A binder for this site has to cover exposed hydrophobic side chains while satisfying the charged groups that lie between them. The target is an ankyrin repeat protein from Megamimivirinae, possibly a single domain of it, whose largely helical surface mixes isoleucine, leucine and tyrosine with carboxylates and arginines.

Target sequence: MMHKNNIDMIACMFKLPFEKNMILMDFGIEPITVDDQVVKNIVCGFLYNHHEKLSKLKRLDSLMYIDYAELELDHIYKHSSFLDCSLPLMEFLMEHGYRRFHEPDDDGQTALFRIYLDRMETIKELVPEFDEKIKLLKKYGAVCPKNKYNHTPRDRYYHLHIKRLPYIEKYLKESDIV

The starting design is a 66-residue minibinder: MTPEEIKLAMRGYRILLRKFDKNGKGYLDEEEKKELSKSLDPEEREKFKENERIYFKVQAKLLLDQ

Folding the sequences together gives this model.
């Protein structure tokens, strides 16, 4: 049975100051499961719309039961919100059971596949951050199968590079004009 | 631009690329941009243009650094 008071309190927590949400919870509202779509939407919105709010998530975790294994972190593009997490937040999610980084996207690409690809496309200053995230993903058993085109991340990078080269050259010409 | 600003711009372009690049070619053509524009208000369209420019300037820089 759905606990209506818990849903209303959780929905308000996102919109209310932290202290007021704590007062509402002190009236004996029991934790609810994260399989509640409202709770999932609040947690995902919290992570997506706010910078590295690990301390707030830890506080929320202490107040209610969150089924991290069932969290849907991506509502626009698979894996993007998860991979954009800081290392401490990413580790916290995985320690508490988040494992959906194994799920393939529409191209058959897991989170580990995506971050290998993104690493090849980023500036040198960001490469160490990607390397630390790759290490962390592997620690929790992430795998990198070939995608639906039978590509590794390196195969996919070179395939895209060839296709997009004339377009990149367009942007080089336009920068020179300006 | 700081590395963090570049990171956000590239993330913004990747999200739209993955949604609208139906042929998996690694960029959005004019027809796909037309479809994309139905989903964006004028401020979002300008942000998309800036994100695209930053994304491909980075790709061009990586090419030149090789």
């Amino acid at each position: 049975m759905m606990h209506k008071n818990n849903i209303d309190m959780i929905a308000c927590m996102f919109k209310l100051p932290f202290e007021k949400n704590m007062i509402l919870m002190d009236f004996g509202i029991e934790p609810i499961t994260v399989d509640d779509q409202v709770v999932k939407n609040i947690v995902c919105g919290f992570l997506y719309n706010h910078h590295e709010k690990l301390s707030k998530l830890k506080r929320l975790d202490s107040l209610m039961y969150i089924d991290y294994a069932e969290l849907e972190l991506d509502h626009i593009y698979k894996h993007s919100s998860f991979l954009d997490c800081s290392l401490p937040l990413m580790e916290f999610l995985m320690e508490h059971g988040y494992r959906r980084f194994h799920e393939p996207d529409d191209d058959g690409q897991t989170a580990l596949f995506r971050i290998y690809l993104d690493r090849m496309e980023t500036i040198k200053e960001l490469v160490p951050e990607f390397d630390e995230k790759i290490k962390l993903l592997k620690k929790y058993g992430a795998v990198c199968p070939k995608n639906k085109y039978n590509h590794t991340p390196r195969d996919r990078y070179y395939h895209l590079h060839i296709k997009r080269l004339p377009y990149i050259e367009k942007y080089l010409k336009e920068s020179d004009i300006v | 631009m700081t590395p963090e600003e570049i990171k956000l711009a590239m993330r913004g372009y990747r999200i739209l690329l993955r949604k609208f690049d139906k042929n998996g070619k690694g960029y959005l053509d004019e027809e796909e941009k037309k479809e994309l524009s139905k989903s964006l208000d004028p401020e979002e369209r300008e942000k998309f243009k800036e994100n695209e420019r930053i994304y491909f300037k980075v790709q061009a820089k990586l090419l030149l650094d090789q």

Every structure and every effect on binding described here is computed, not measured.

At the outset, the binder's first helix runs from target Ile123 and Leu126, past the acidic target residues Asp84 and Asp118, to target Ile76 and Tyr77. The following loop makes backbone hydrogen bonds to target Arg156 and Arg164, and the third helix lies against target Tyr167, Ile168 and Tyr171. Mutations are always in the binder, and each variant is built on the current lead, initially the starting design.

Swap in Lys25Asp and Leu63Glu, and the design ends up a weaker binder in the prediction. In the lead, loop residue Lys25 only grazes target Leu160, Lys163 and Arg164, while Leu63 in the third helix brushes target His161 and Leu165. The variant cannot be placed reliably on the target, and such marginal contacts do not explain the decline.

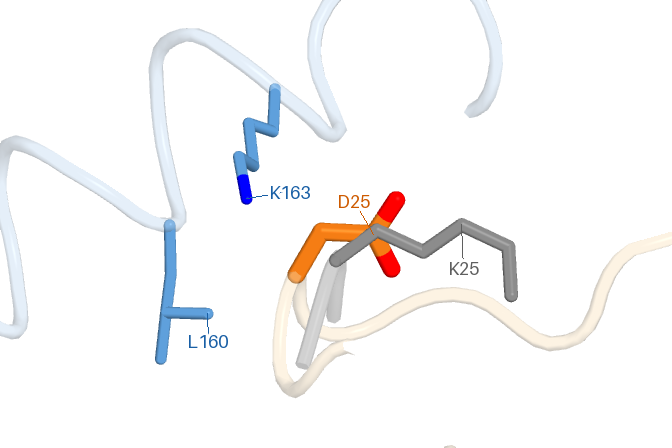
Lys25Asp, laid onto the earlier design's pose near target Leu160 and Lys163, with the old side chain gray, the new one orange and target residues blue. Throughout, dashed lines are the polar contacts of just the one model drawn; some don't hold up in repeat predictions, and the text doesn't count them.

Predicted affinity for Ile6Thr shows a decline from the current lead. Ile6, in the binder's first helix, rests against target Ile123, and with threonine no dependable binding arrangement emerges. Threonine keeps the branched shape but is smaller and carries a hydroxyl, so it probably covers this hydrophobic spot less well.

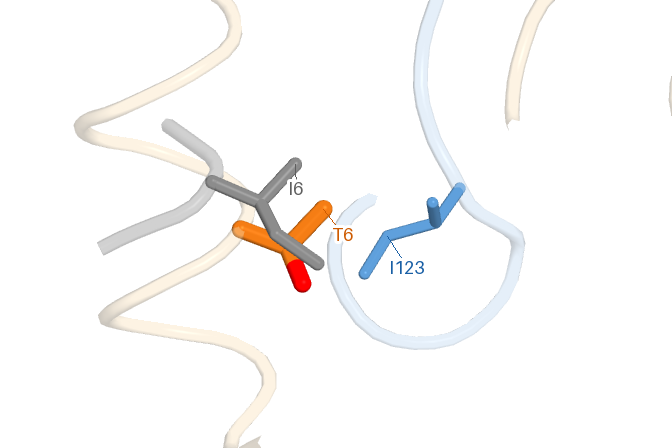
Ile6Thr beside target Ile123.

For Met10Lys, Arg14His, Ile15Asn and Glu52Tyr together, the computed consequence is much worse binding. In the lead's first helix, Met10 skims target Glu121 and Thr122, Arg14 forms salt bridges with target Asp118 and Glu121, and Ile15 sits on target Ile76 and Tyr77. Glu52, in the third helix, hydrogen-bonds to target Tyr167 and Tyr171. The variant has no reliable placement. Lost charge pairing and lost packing are both plausible causes, but no single mutation can be blamed.

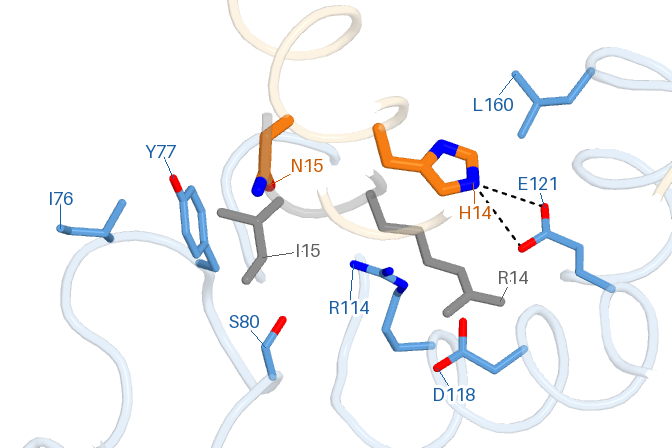
Arg14His and Ile15Asn among target Ile76, Tyr77, Asp118 and Glu121.

The target is predicted to associate more readily with the Pro3Ile variant than with the current lead. Near the start of the first helix, Pro3 touches target Glu125 and Leu126, and isoleucine keeps both while also reaching target Ile123. Fuller coverage of this hydrophobic patch is the likely benefit. The binder also shifts, drawing its Ile15 off target Tyr77 and ending the packing of its Tyr55 against target Arg164. Pro3Ile is carried forward.

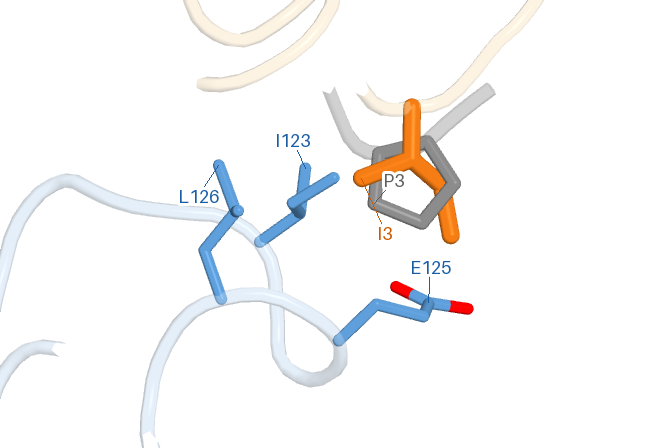
Pro3Ile against target Ile123, Glu125 and Leu126.

Introduce Glu52Leu and Leu62Ile, both in the third helix, and the modelled binder ends up far weaker. Leucine cannot replace the hydrogen bond from Glu52 to target Tyr167, and isoleucine changes the shape that Leu62 presents to target Glu121. Either could matter, and the variant's position is too uncertain to tell them apart.

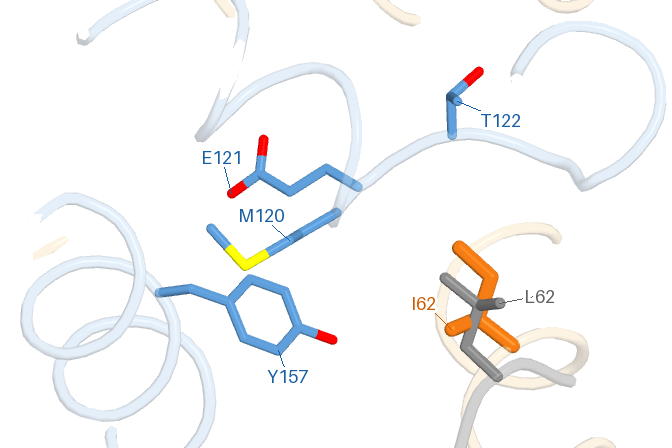
Leu62Ile near target Met120, Glu121, Thr122 and Tyr157.

With Arg11Gln and Ile15Arg, expected affinity improves over the current lead. The salt bridge to target Asp84 moves one turn along the first helix: Gln11 keeps only packing there, while Arg15 takes over the charge pairing. Position 15 also trades target Ile42 and Ile76 for target Tyr77, which binder Lys19 now touches as the pose adjusts. Asp84 on the target may be better approached from position 15, although the mutations are not separated here. Both are kept.

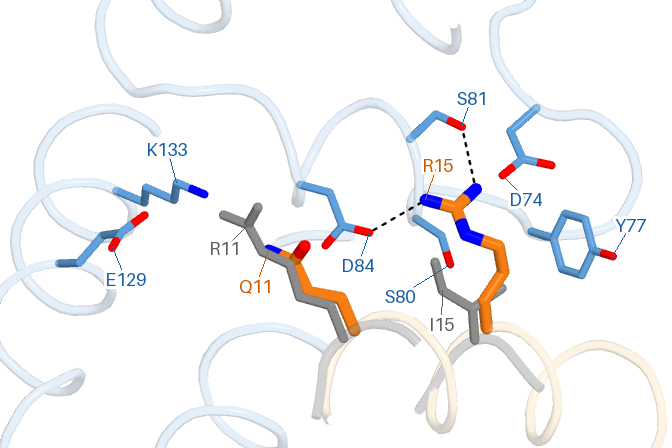
Ile15Arg and Arg11Gln with target Tyr77, Ser80, Ser81 and Asp84.

The consequence of Arg15Glu alone is that predicted binding worsens sharply. Glutamate still lies against target Tyr77, but it puts a negative charge beside target Asp84, where arginine makes a salt bridge. Binder Lys19 also loses contact with target Ile76. Since the tyrosine contact survives, the change from attraction to repulsion is the most likely cause.

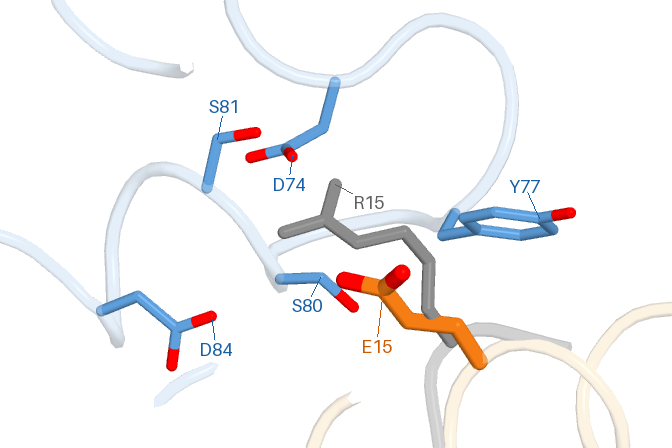
Arg15Glu near target Tyr77 and Asp84.

The variant carrying Arg15Phe, Val58Phe, Leu62Ala and Leu63Asn is expected to associate far less readily than the current lead. Phenylalanine at position 15 cannot form a salt bridge with target Asp84. In the third helix, the mutations add bulk where Val58 meets target Ile123, shorten the side chain lying on target Glu121, and put an amide where Leu63 meets target His161 and Leu172. No trustworthy pose results, so their separate costs are unknown.

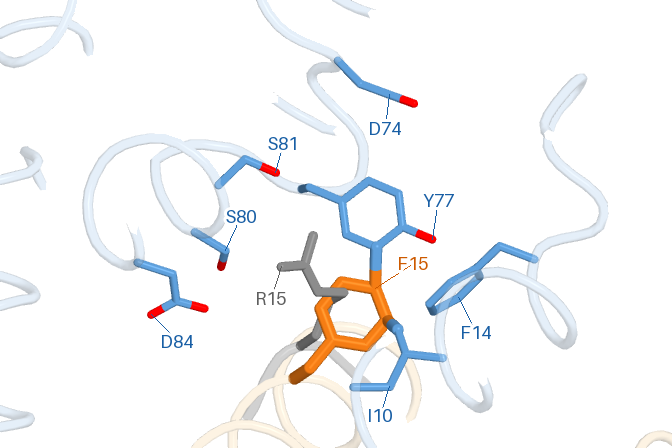
Arg15Phe with target Ile10, Phe14, Tyr77 and Asp84.

Put Lys25Glu and Gly26Asp into the loop, and the predicted result is a weaker binder. Position 25 stays at the fringe of the interface. Gly26 makes a backbone hydrogen bond to target Arg164, whereas Asp26 forms a salt bridge with it and touches target Leu160, but also approaches the like charge of target Glu121. Binder Gly24 loses its backbone hydrogen bond to target Arg156, and binder Arg15 and Lys19 leave target Tyr77. These costs may outweigh the salt bridge and some new packing along the first helix.

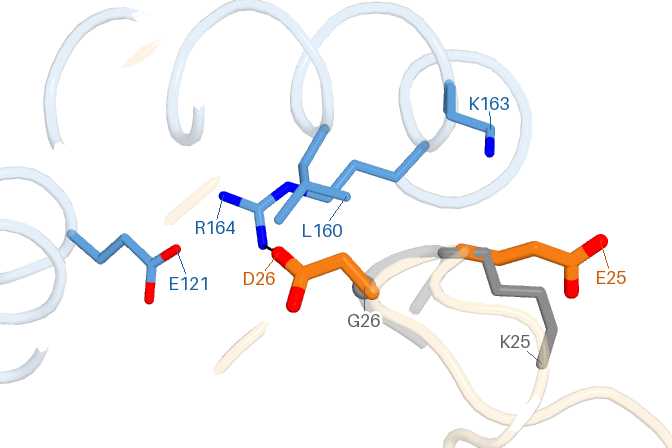
Gly26Asp and Lys25Glu beside target Glu121, Leu160, Lys163 and Arg164.

Computed affinity for Ile3Val, Gly24Glu, Lys57Trp and Ala60Lys falls far below that of the current lead. Val3 keeps the same partners as isoleucine. In the loop, Glu24 replaces the backbone hydrogen bond to target Arg156 with a salt bridge and gains a backbone hydrogen bond to target Lys163, but sits near target Asp107. In the third helix, Trp57 trades a salt bridge with target Asp176 for packing against target Ile177, and position 60 moves from target Tyr171 and Leu172 to Ile168 and Leu172. Poorly placed charges at positions 24 and 60 could contribute, though neither is isolated.

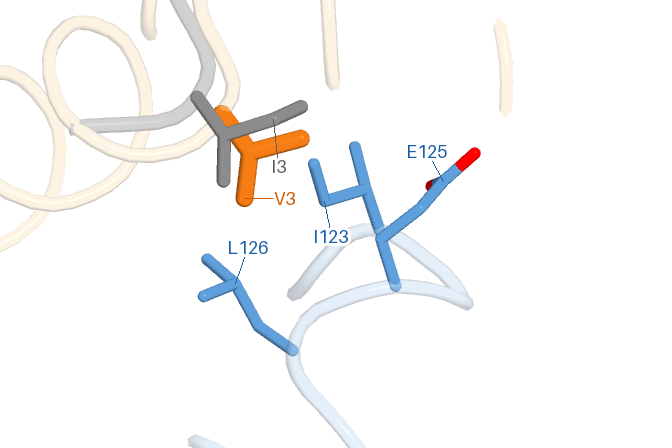
Ile3Val against target Ile123, Glu125 and Leu126.

When Gln11Ser, Arg15Val, Val58Arg and Gln59Met come together, modelled binding worsens greatly. Ser11 and Val15 both abandon target Asp84, with valine settling on target Ile42 and Ile76. Arg58 brings a charge to the contact with target Ile123, and Met59 still packs against target Ile168 but lacks glutamine's hydrogen bond to the backbone of target Glu121. New contacts with target Asp36, Val39 and Lys40 apparently fail to compensate.

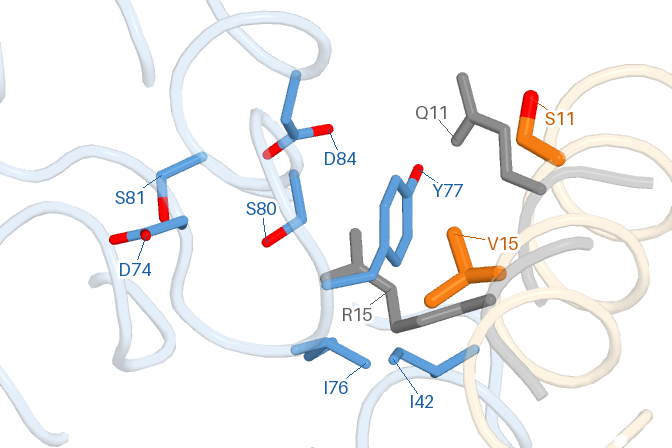
Arg15Val and Gln11Ser with target Ile42, Ile76, Tyr77 and Asp84.

The target is predicted to bind the Glu52Met, Phe56Met, Lys57His and Val58Ile variant much less readily than the current lead. Along the third helix, Met52 loses the hydrogen bond to target Tyr167, and His57 loses the salt bridge to target Asp176. Where Phe56 spans target Tyr167, Ile168 and Tyr171, methionine reaches only the last. Ile58 stays on target Ile123, but binder Tyr55 no longer hydrogen-bonds to target Arg164. The helix seems to loosen broadly, despite new hydrogen bonds elsewhere.

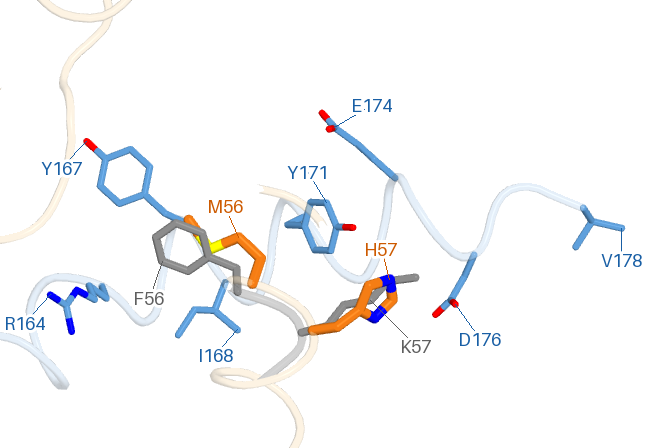
Phe56Met and Lys57His near target Tyr167, Ile168, Tyr171 and Asp176.

Swap in Ile3Pro, Gln11Arg, Lys33Tyr and Gln59Asn, and the binder is expected to be far weaker. Proline gives up target Ile123, and Arg11 regains its salt bridge with target Asp84 but lies near target Lys133. In the second helix, Tyr33 drops lysine's hydrogen bond to target Tyr167. Asn59, a methylene shorter than glutamine, no longer bonds to the backbone of target Glu121. Several losses probably add up.

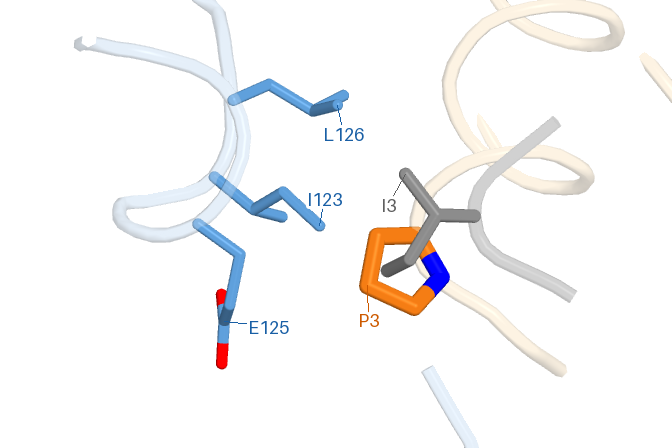
Ile3Pro beside target Ile123, Glu125 and Leu126.

Predicted affinity with Gln11Arg and Arg18Lys shows a steep decline from the current lead. Arg11 adds a salt bridge to target Asp84, which binder Arg15 already engages. Further along the first helix, Arg18 packs against target Arg114 and pairs with target Asp118. Lysine pairs with target Asp105 instead, losing that packing while staying near the arginine's positive charge. Either this rearrangement or crowding of the binder's arginines could be responsible.

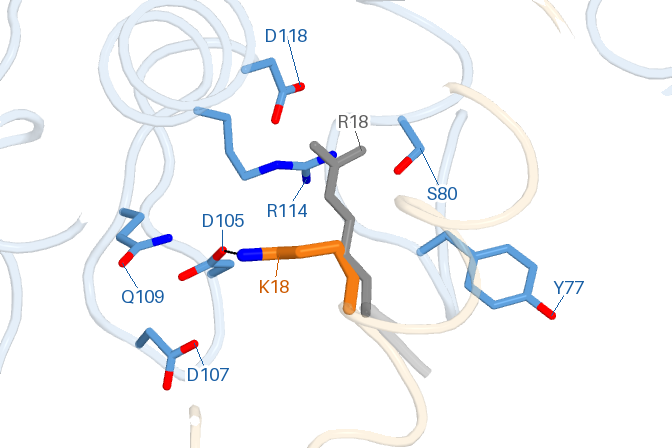
Arg18Lys among target Asp105, Arg114 and Asp118.

For Lys25Glu on its own, computed binding holds about level, and the lead is unchanged. Either side chain only brushes target Leu160, Lys163 and Arg164, which probably explains why reversing the charge matters so little. This points to Gly26Asp, alone or in combination, as the source of the decline when the two were paired.

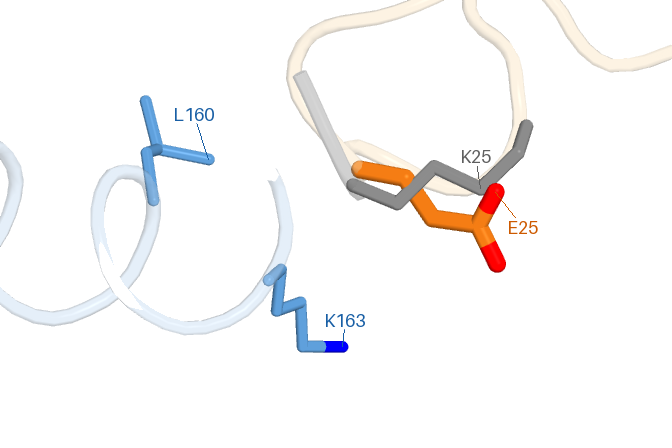
Lys25Glu near target Leu160 and Lys163.

The variant with Lys34Ala, Arg45Val, Leu62Lys and Leu63Glu is modelled as associating more readily than the current lead. Positions 34 and 45, in the second and third helices, have no lasting target contact before or after. Lys62 retains leucine's packing against target Glu121 and adds hydrogen bonds to the backbone of target Met120 and Thr122. Glu63 exchanges packing against target His161 and Leu172 for a hydrogen bond to that histidine. Elsewhere, binder Arg15 and Lys19 leave target Tyr77, and Arg15 packs against target Asp84. The new hydrogen bonds are a plausible source of the gain, but none is isolated, and Leu63Glu also appeared in an earlier variant predicted to be weaker. All four mutations are carried forward.

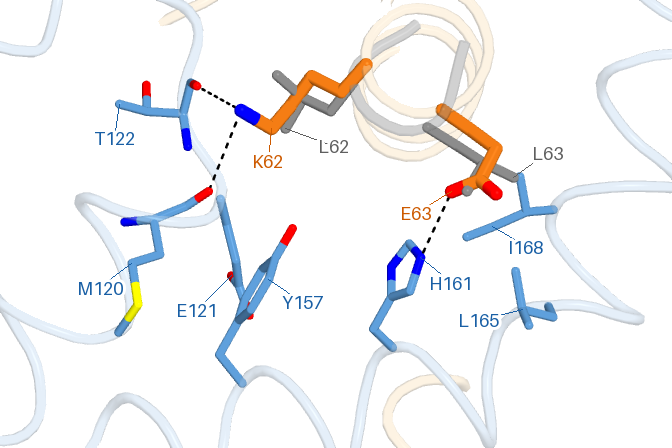
Leu62Lys and Leu63Glu with target Met120, Glu121, Thr122 and His161.

Introduce Glu52Trp, and the design ends up a far weaker binder in the prediction. Glutamate both packs against and hydrogen-bonds to target Tyr167, whereas tryptophan lies on target Tyr171. Binder Lys33 also loses its hydrogen bond to target Tyr167, and binder Tyr55 its packing against target Arg164. A large ring appears to be a poor substitute for the polar network around target Tyr167.

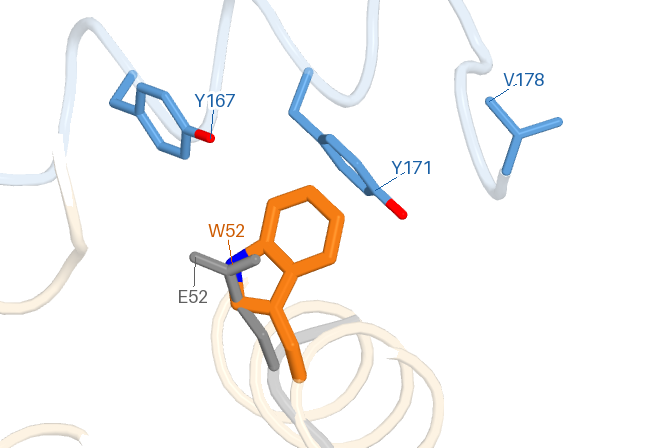
Glu52Trp near target Tyr167, Tyr171 and Val178.

Expected affinity for Lys7Arg shows no real departure from the current lead. At this first-helix position, both residues lie along target Leu126 and form a salt bridge with target Glu129, suggesting that either long, positive side chain serves. The mutation is not kept.

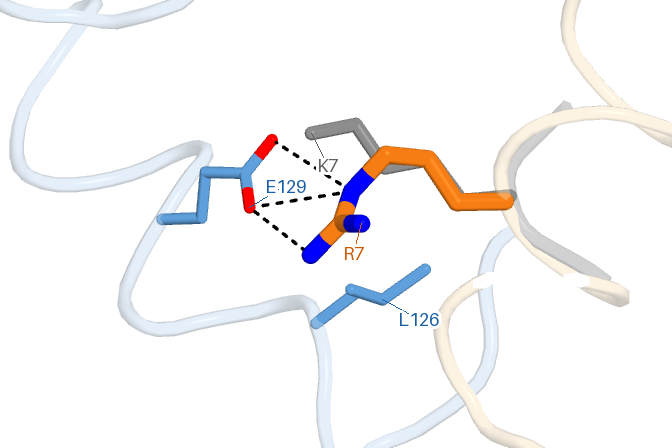
Lys7Arg beside target Leu126 and Glu129.

The best design overall carries Pro3Ile, Arg11Gln, Ile15Arg, Lys34Ala, Arg45Val, Leu62Lys and Leu63Glu. It is predicted to bind far better than the starting design, and its interface is modelled with confidence.

Final sequence: MTIEEIKLAMQGYRRLLRKFDKNGKGYLDEEEKAELSKSLDPEEVEKFKENERIYFKVQAKKELDQ

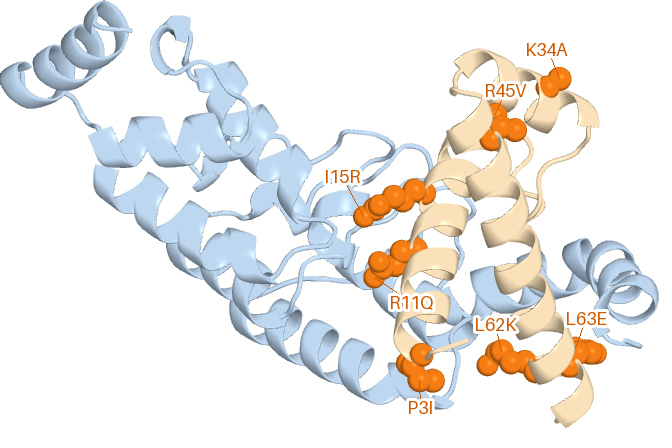
The whole final complex, with the target pale blue, the binder pale orange and side chains that differ from the start as orange spheres.

Along the binder's first helix, the predictions favor isoleucine at positions 3 and 6 to cover the patch around target Ile123, followed by positive side chains matched to the target's acids. That means lysine or arginine at 7 for target Glu129, arginines at 14 and 18 for target Asp118, and arginine at 15, accompanied by Gln11, for target Asp84. In the loop, they favor keeping Gly24 and Gly26, whose backbones meet target Arg156 and Arg164, while position 25 accepts lysine or glutamate.

In the third helix, the predictions favor Glu52, joined by second-helix Lys33, for hydrogen bonding to target Tyr167, with binder Tyr55 and Phe56 covering the surface from target Arg164 to Tyr171. Long polar side chains suit the far end, where Gln59 and Lys62 reach the target backbone from Met120 to Thr122 and Glu63 meets target His161. Single mutations support the choices at positions 3, 6, 7, 15, 25 and 52, while the rest depend on grouped mutations or modelled contacts alone. The predictions argue against a negative charge facing target Asp84, threonine in place of Ile6, acidic replacements for the loop glycines, and hydrophobic or aromatic replacements for Glu52.